The target is a bacterial RsbT co-antagonist protein RsbRD N-terminal domain-containing protein, possibly just one domain of it.

Target sequence: MSLITLLENEGEQIVAEAGDALGRSDLAHYKEAGQAVGQERLAELFRLTVAAVRDRNLAPIMDYMAQVADDRFHAGYAIREVQIAINVLEEAIWNHIVRNTPPDELAEALGLVGTVLGAAKDALARAYVSLAGKSKAPSLDLSALFEGRTSG

Starting minibinder sequence: SLKEKILLIIQSFKSFAKKEGASDELIELIEEYLKMAEASDSGLAEILDRFMDAMKPWFYDYLNR

Predicted structure:
Amino acid sequence: MSLITLLENEGEQIVAEAGDALGRSDLAHYKEAGQAVGQERLAELFRLTVAAVRDRNLAPIMDYMAQVADDRFHAGYAIREVQIAINVLEEAIWNHIVRNTPPDELAEALGLVGTVLGAAKDALARAYVSLAGKSKAPSLDLSALFEGRTSG
Amino acid sequence: SLKEKILLIIQSFKSFAKKEGASDELIELIEEYLKMAEASDSGLAEILDRFMDAMKPWFYDYLNR
């Protein structure tokens, strides 16, 4: 069974497992306020992950992560909340790959998915840093980070 | 066990990289991570994470072929 066929056949289960893991996280209180939006974003992230592997093109998932960063940053949410969602999705995908993929295909499957979601995490992080810089320039919090480096 | 799964994953990467014609330098890097994981009783998830990070440049090129 090819990686794409596996992801398409197992997609509903993968997204459900990720959603369940997200609901059990330290973010349980977000279940009432933004859980439906979180489920839609998990499903969209999954679809974009499959598309990135199929099309060998990272741009759509990276663009989506920048858009998510903008929306969540301006809603007052920390980057950790989005990172947890990506991590629970990756774990669900990993579990399905390890269970259903022959040993001689494991590296390709895990390597491609890991690279795609790594690029997504990088795009998210870059967007948050950029947003925080615009929002906090000049920021006292960033100044505190530099004080210890000059005292040695 | 977790150790057995991590060793299987790293070994699968070695086999895949050889099949795809990776350089001797990359194969030696994979073997170094395999030895590190075999010798360790703790921190195996961290070793796997660092290994996956080290493989990403090569997989990035593979994805763009």

All structures and binding effects described here were predicted by computation, and none was measured.

## Mutant 1: S12A

Here S12A raised predicted binding over the starting design. Ser12, in the binder's first helix, had hydrogen-bonded to the backbone of the target's Pro103, whereas alanine only grazed Pro103 and Ala107. Binder Leu8 also lost contact with target Leu106, and the backbone of binder Leu63 lost a hydrogen bond to target Arg56. These losses did not explain the gain, though alanine's preference for helices may have helped. This mutant became the running best.

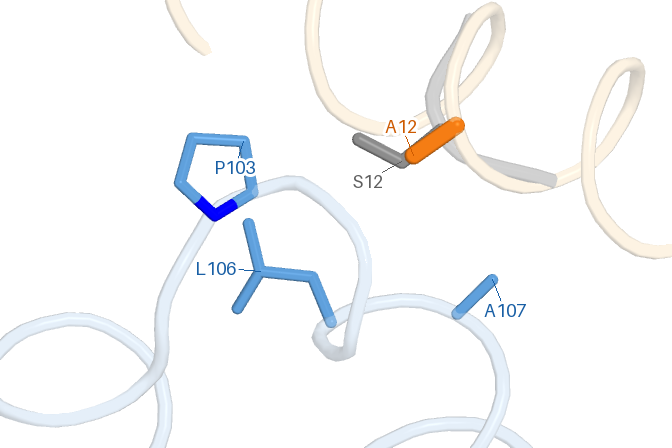
S12A near target Pro103, Leu106 and Ala107, with the old side chain in gray, the new one in orange and target residues in blue. In every panel, a dashed line is a polar contact in that particular model; a bond that most other predictions lack is treated as absent in the text.

## Mutant 2: Q11K

With Q11K, the binder's modelled affinity was roughly preserved. Neither glutamine nor lysine at this first-helix position made steady contact with the target, so the added positive charge probably had no partner there. The running best stayed as it was.

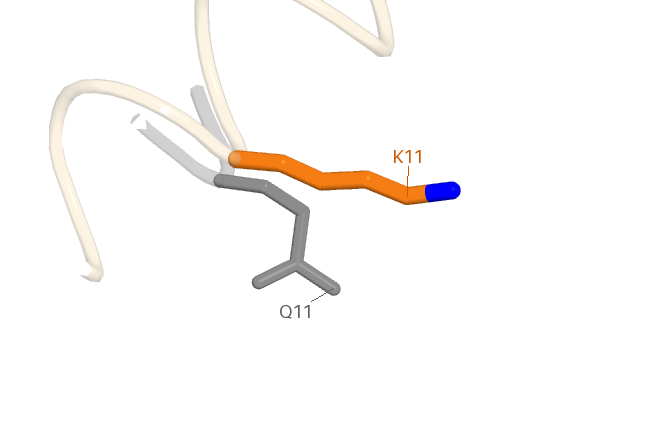
Q11K, with no target residue near enough to draw.

## Mutant 3: F59R

Against this target, F59R was predicted to be highly unfavorable. Phe59, in the binder's third helix, had rested on the target's Glu108 and Gly111, and with arginine the binder could not be placed confidently. Glycine leaves an open patch on a helix that a flat ring can cover, and a flexible, charged chain probably suited it poorly. The change was dropped.

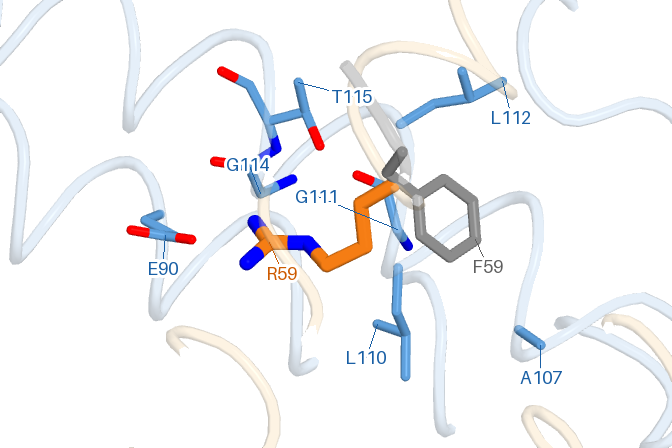
F59R laid onto the earlier design's pose, with nearby target residues including Ala107, Leu110, Gly111 and Thr115.

## Mutant 4: F13I

F13I was very unfavorable for computed binding. The binder's Phe13, in the first helix, had lain across target Ala107, Leu110 and Gly111, and the mutant gave no reliable model of the complex. Isoleucine is hydrophobic too, but probably lacked the reach and flat face needed to cover this surface. The running best kept Phe13.

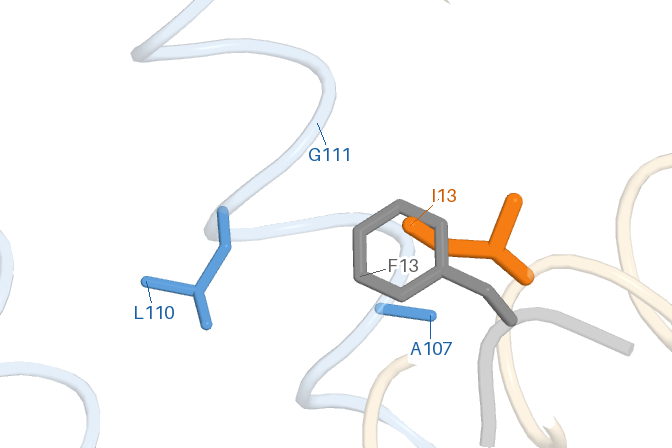
F13I beside target Ala107, Leu110 and Gly111.

## Mutant 5: F13V

Here F13V sharply lowered predicted binding. The binder's position on the target became uncertain once the ring against target Ala107, Leu110 and Gly111 was gone. Valine is smaller still than isoleucine and presumably left more of the patch bare. It was not adopted.

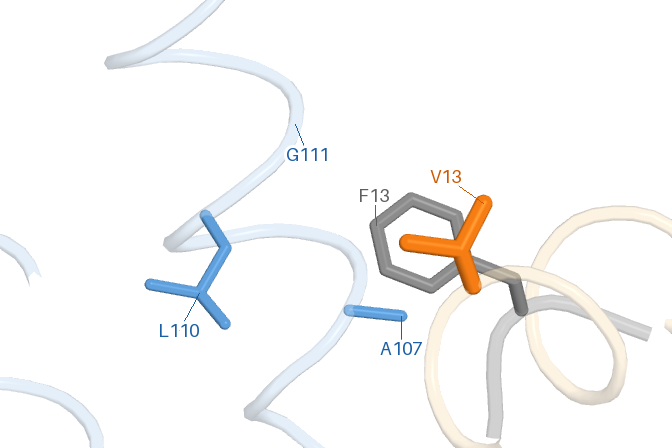
F13V and the target's Ala107, Leu110 and Gly111.

## Mutant 6: L63Q

When L63Q was made, expected affinity fell steeply. Leu63, in the binder's third helix, had nestled against the target's Arg56, Leu58 and Leu112, and no dependable bound arrangement emerged with glutamine. An amide in place of leucine's hydrocarbon tip probably fitted badly among these largely nonpolar contacts. The running best was unchanged.

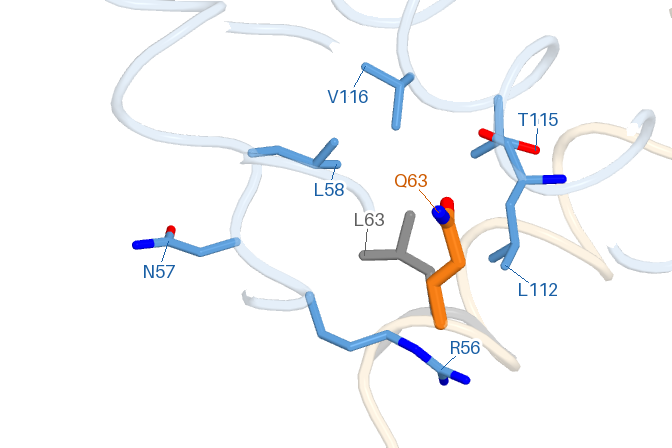
L63Q superimposed on the earlier design's pose, near target Arg56, Leu58, Leu112 and Val116.

## Mutant 7: F13P

For binding to the target, the prediction for F13P was strongly unfavorable. It removed the ring that covered target Ala107, Leu110 and Gly111, and left the complex without a trustworthy model. Proline also lacks the backbone NH that a helix needs, so it may have distorted the binder's first helix as well. The change was discarded.

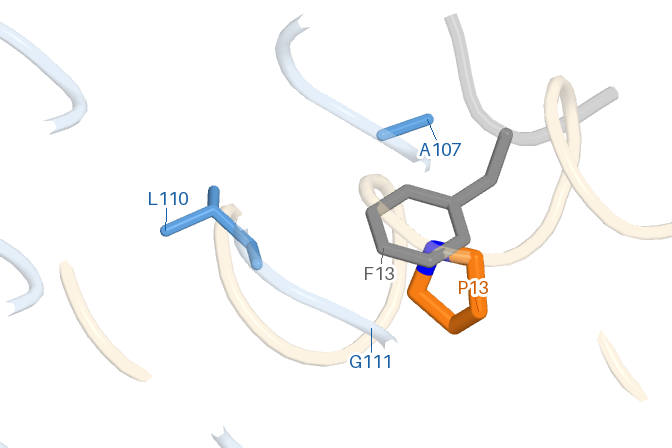
F13P opposite target Ala107, Leu110 and Gly111.

## Mutant 8: Y62F

Y62F was markedly unfavorable for modelled binding. Tyr62, in the binder's third helix, had hydrogen-bonded to target Glu108 and leaned on Glu108 and Leu112, while its backbone bonded to target Arg56. With phenylalanine, the binder had no convincing placement. Only the hydroxyl had been removed, which suggested that its bond to the glutamate was important. Tyr62 stayed.

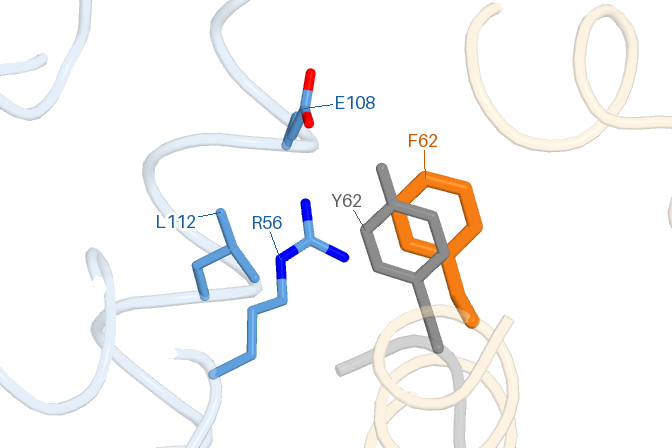
Y62F among target Arg56, Glu108 and Leu112.

## Mutant 9: L63A

Here L63A greatly reduced computed binding. Leucine had packed against target Arg56, Leu58 and Leu112, while the alanine mutant could not be docked with confidence. A methyl group was probably too short to fill that space. Taken with glutamine, this suggested a need for both bulk and nonpolar surface. The change was not kept.

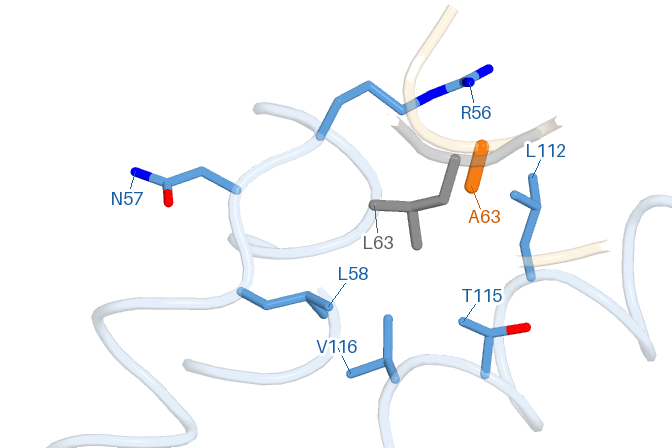
L63A with surrounding target residues including Arg56, Leu58 and Leu112.

## Mutant 10: E46L

With E46L in place, predicted affinity held about level. Glu46, in the binder's third helix, had no lasting contact with the target, and leucine gained none. Trading a charge for a hydrophobic group apparently mattered little without a surface to pack against. The running best remained the S12A design.

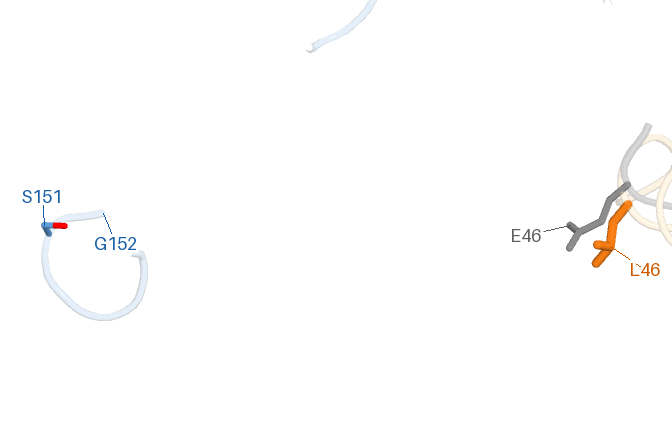
E46L with the target's Ser151 and Gly152.

## Mutant 11: Y62G

Against the target, Y62G was computed to be very unfavorable. It took away both the hydroxyl that bonded to target Glu108 and the ring that lay on Glu108 and Leu112, and the binding mode became uncertain. Losing the hydroxyl alone had already been costly, and glycine's flexibility may also have loosened the helix. The change was set aside.

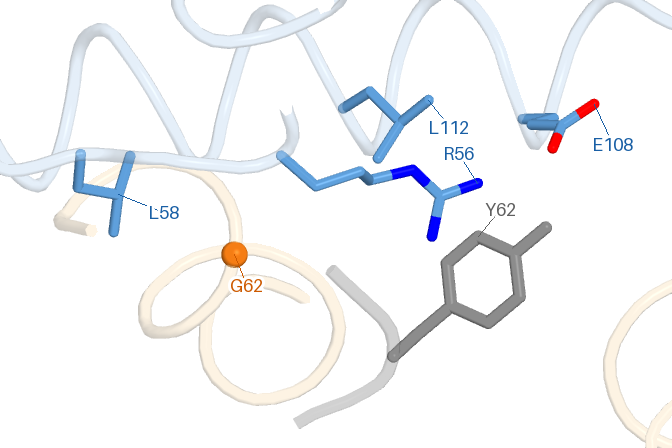
Y62G placed on the earlier design's pose, near target Arg56, Leu58, Glu108 and Leu112.

## Mutant 12: I9T

I9T was strongly unfavorable for predicted binding. Ile9, in the binder's first helix, had packed against the target's Leu110, and threonine yielded no reliable complex. Threonine shares isoleucine's branching but is shorter and carries a hydroxyl, so it probably made a poor partner for leucine. The running best retained Ile9.

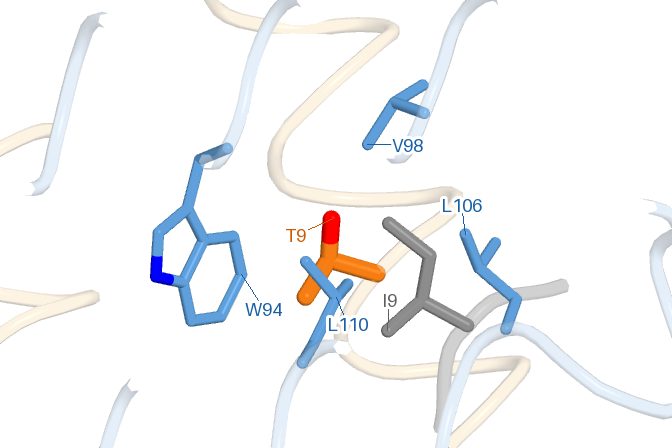
I9T near target Trp94, Val98, Leu106 and Leu110.

## Mutant 13: F13L

Here F13L cut modelled binding severely. Phenylalanine's contacts with target Ala107, Leu110 and Gly111 again gave way to an uncertain placement. Leucine is hydrophobic and sits well in helices, so the result pointed to the size and flatness of the ring as the missing features. The change was not carried forward.

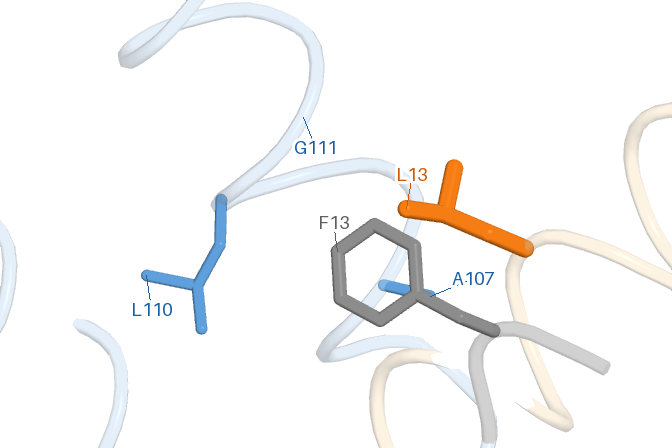
F13L facing target Ala107, Leu110 and Gly111.

## Mutant 14: Y60V

When Y60V was made, the binder's expected affinity dropped a long way. Tyr60, in the third helix, had touched target Leu58 and Thr115, but valine reached only Thr115. Binder Lys56 gained a salt bridge to target Asp122, which evidently did not compensate. Lost packing on Leu58 was a plausible cause, as was valine's weak helix preference. Tyr60 was kept.

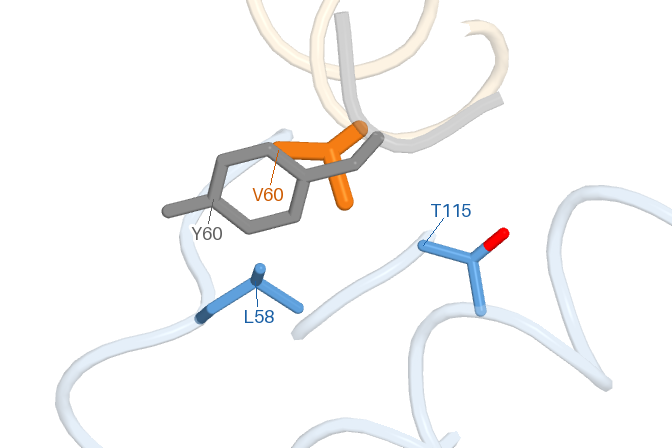
Y60V beside target Leu58 and Thr115.

## Mutant 15: L63F

For this target, L63F was predicted to be favorable. Leucine had contacted target Arg56, Leu58 and Leu112. Phenylalanine kept Arg56 and Leu58, gave up Leu112, and reached Ala52, Thr115 and Val116, while its backbone hydrogen-bonded to Arg56. The larger ring probably filled this mostly nonpolar pocket more fully.

The gain came despite losses elsewhere: binder Met52 left target Leu110, binder Tyr60 left target Thr115, and binder Tyr62 lost its backbone bond to target Arg56. S12A/L63F became the running best.

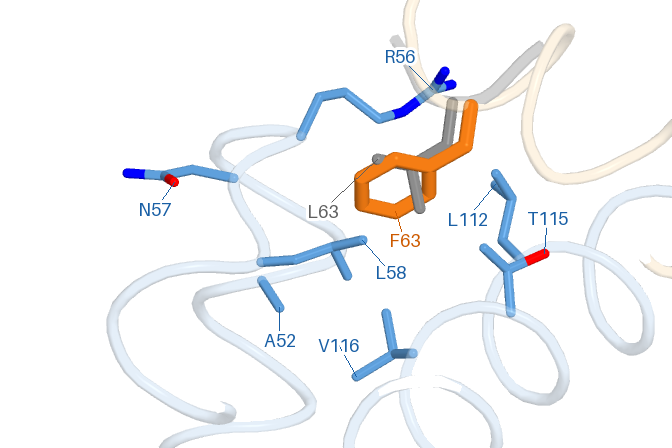
L63F among target Ala52, Arg56, Leu58, Leu112, Thr115 and Val116.

## Mutant 16: F59Y

F59Y was highly unfavorable for computed binding relative to the new running best. The binder's Phe59 had packed on target Glu108 and Gly111. Tyrosine held on to Gly111 and hydrogen-bonded to the backbone of target Ala107, but lost the Glu108 contact. Accommodating the hydroxyl may have shifted the ring or buried a polar group at a cost the bond did not repay. As with arginine, added polarity appeared ill-suited here, and Phe59 stayed.

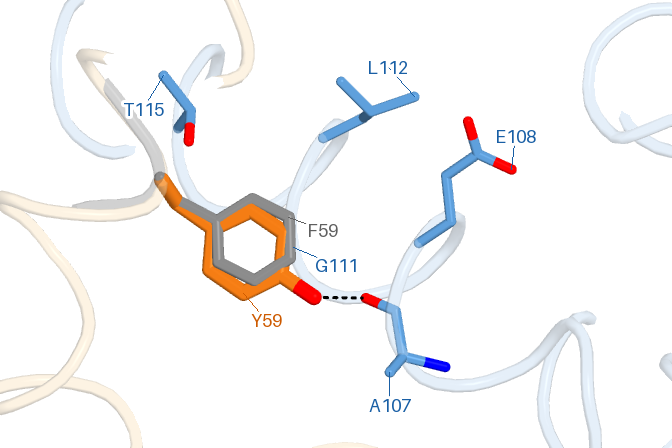
F59Y near target Ala107, Glu108 and Gly111.

## Mutant 17: F63Y

Here F63Y kept predicted binding about steady. Tyrosine preserved phenylalanine's packing on target Ala52, Arg56, Leu58, Thr115 and Val116, along with the backbone bond to Arg56. It added contact with target Leu112 and hydrogen bonds to the backbones of target Ala52 and Asn57. Those bonds may only have offset the cost of taking the hydroxyl out of water, with the ring still supplying the nonpolar bulk. The running best kept Phe63.

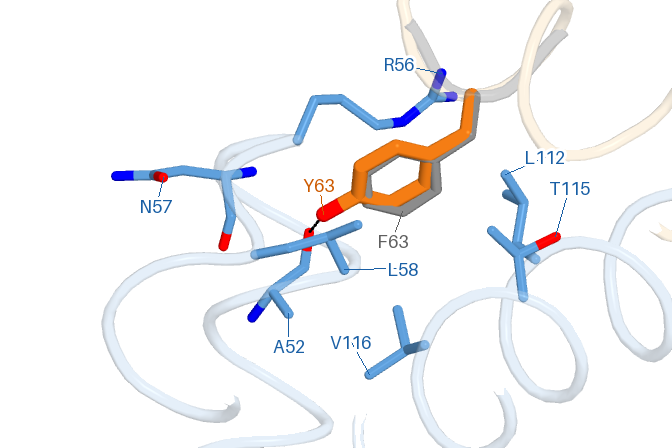
F63Y with target Ala52, Arg56, Asn57, Leu58, Leu112, Thr115 and Val116.

## Mutant 18: E32D

With E32D, modelled affinity was essentially preserved. Position 32, in the binder's second helix, had no consistent target contact before or after, so shortening the acidic side chain presumably left the interface alone. The change was not taken up.

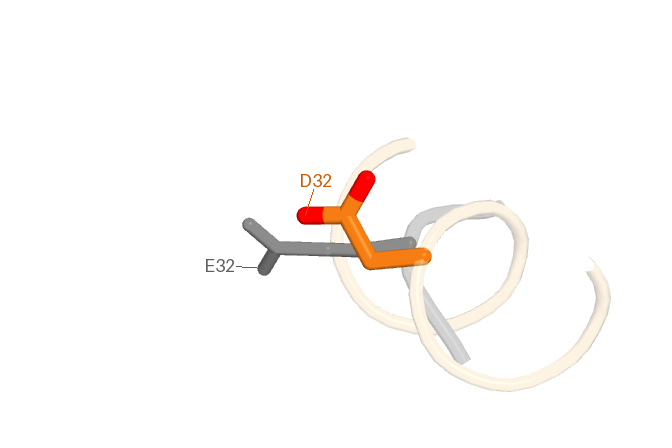
E32D, with no target residue close enough to be shown.

## What the target wants from a binder

The best design overall was S12A/L63F. Its predicted binding was far better than that of the starting design, and its interface was modelled with confidence.

Final sequence: SLKEKILLIIQAFKSFAKKEGASDELIELIEEYLKMAEASDSGLAEILDRFMDAMKPWFYDYFNR

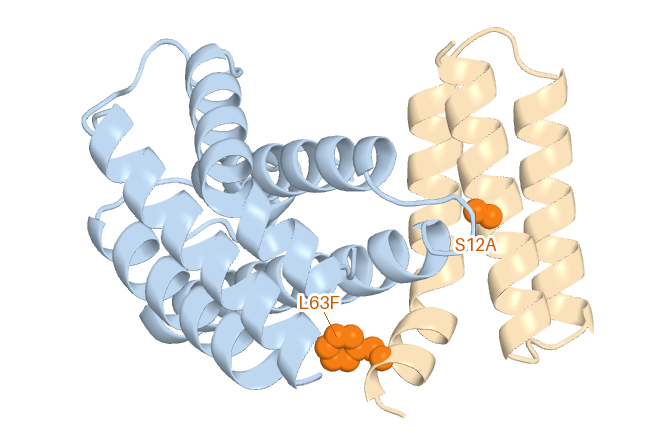
The whole final complex, with the target in pale blue, the binder in pale orange and the side chains changed by S12A/L63F as orange spheres.

The predictions favored a largely aromatic face, formed by the binder's first and third helices, laid against the target helix that carries Ala107 to Val116. Binder positions 13 and 59 both did best with phenylalanine over target Gly111. Aliphatic residues and proline fared far worse at 13, as did arginine and tyrosine at 59.

Binder position 63 favored an aromatic ring, phenylalanine or tyrosine, in the pocket lined by target Ala52, Arg56, Leu58, Thr115 and Val116. Leucine was predicted to be weaker there, and alanine and glutamine much weaker. Position 62 favored tyrosine, apparently for its hydrogen bond to target Glu108. Position 60 preferred tyrosine to valine beside target Leu58, position 9 preferred isoleucine to threonine against target Leu110, and position 12 preferred alanine to serine. Binder Phe16 on target Ala107 and Glu108, and binder Leu48 and Met52 on target Trp94, completed the interface but were never varied.

The predictions argued against shrinking the main hydrophobic side chains or removing the Tyr62 hydroxyl. They also argued against assuming that a new hydrogen bond or salt bridge would make up for lost packing. The changes tried at binder positions 11, 32 and 46, which lacked steady target contacts, made little predicted difference.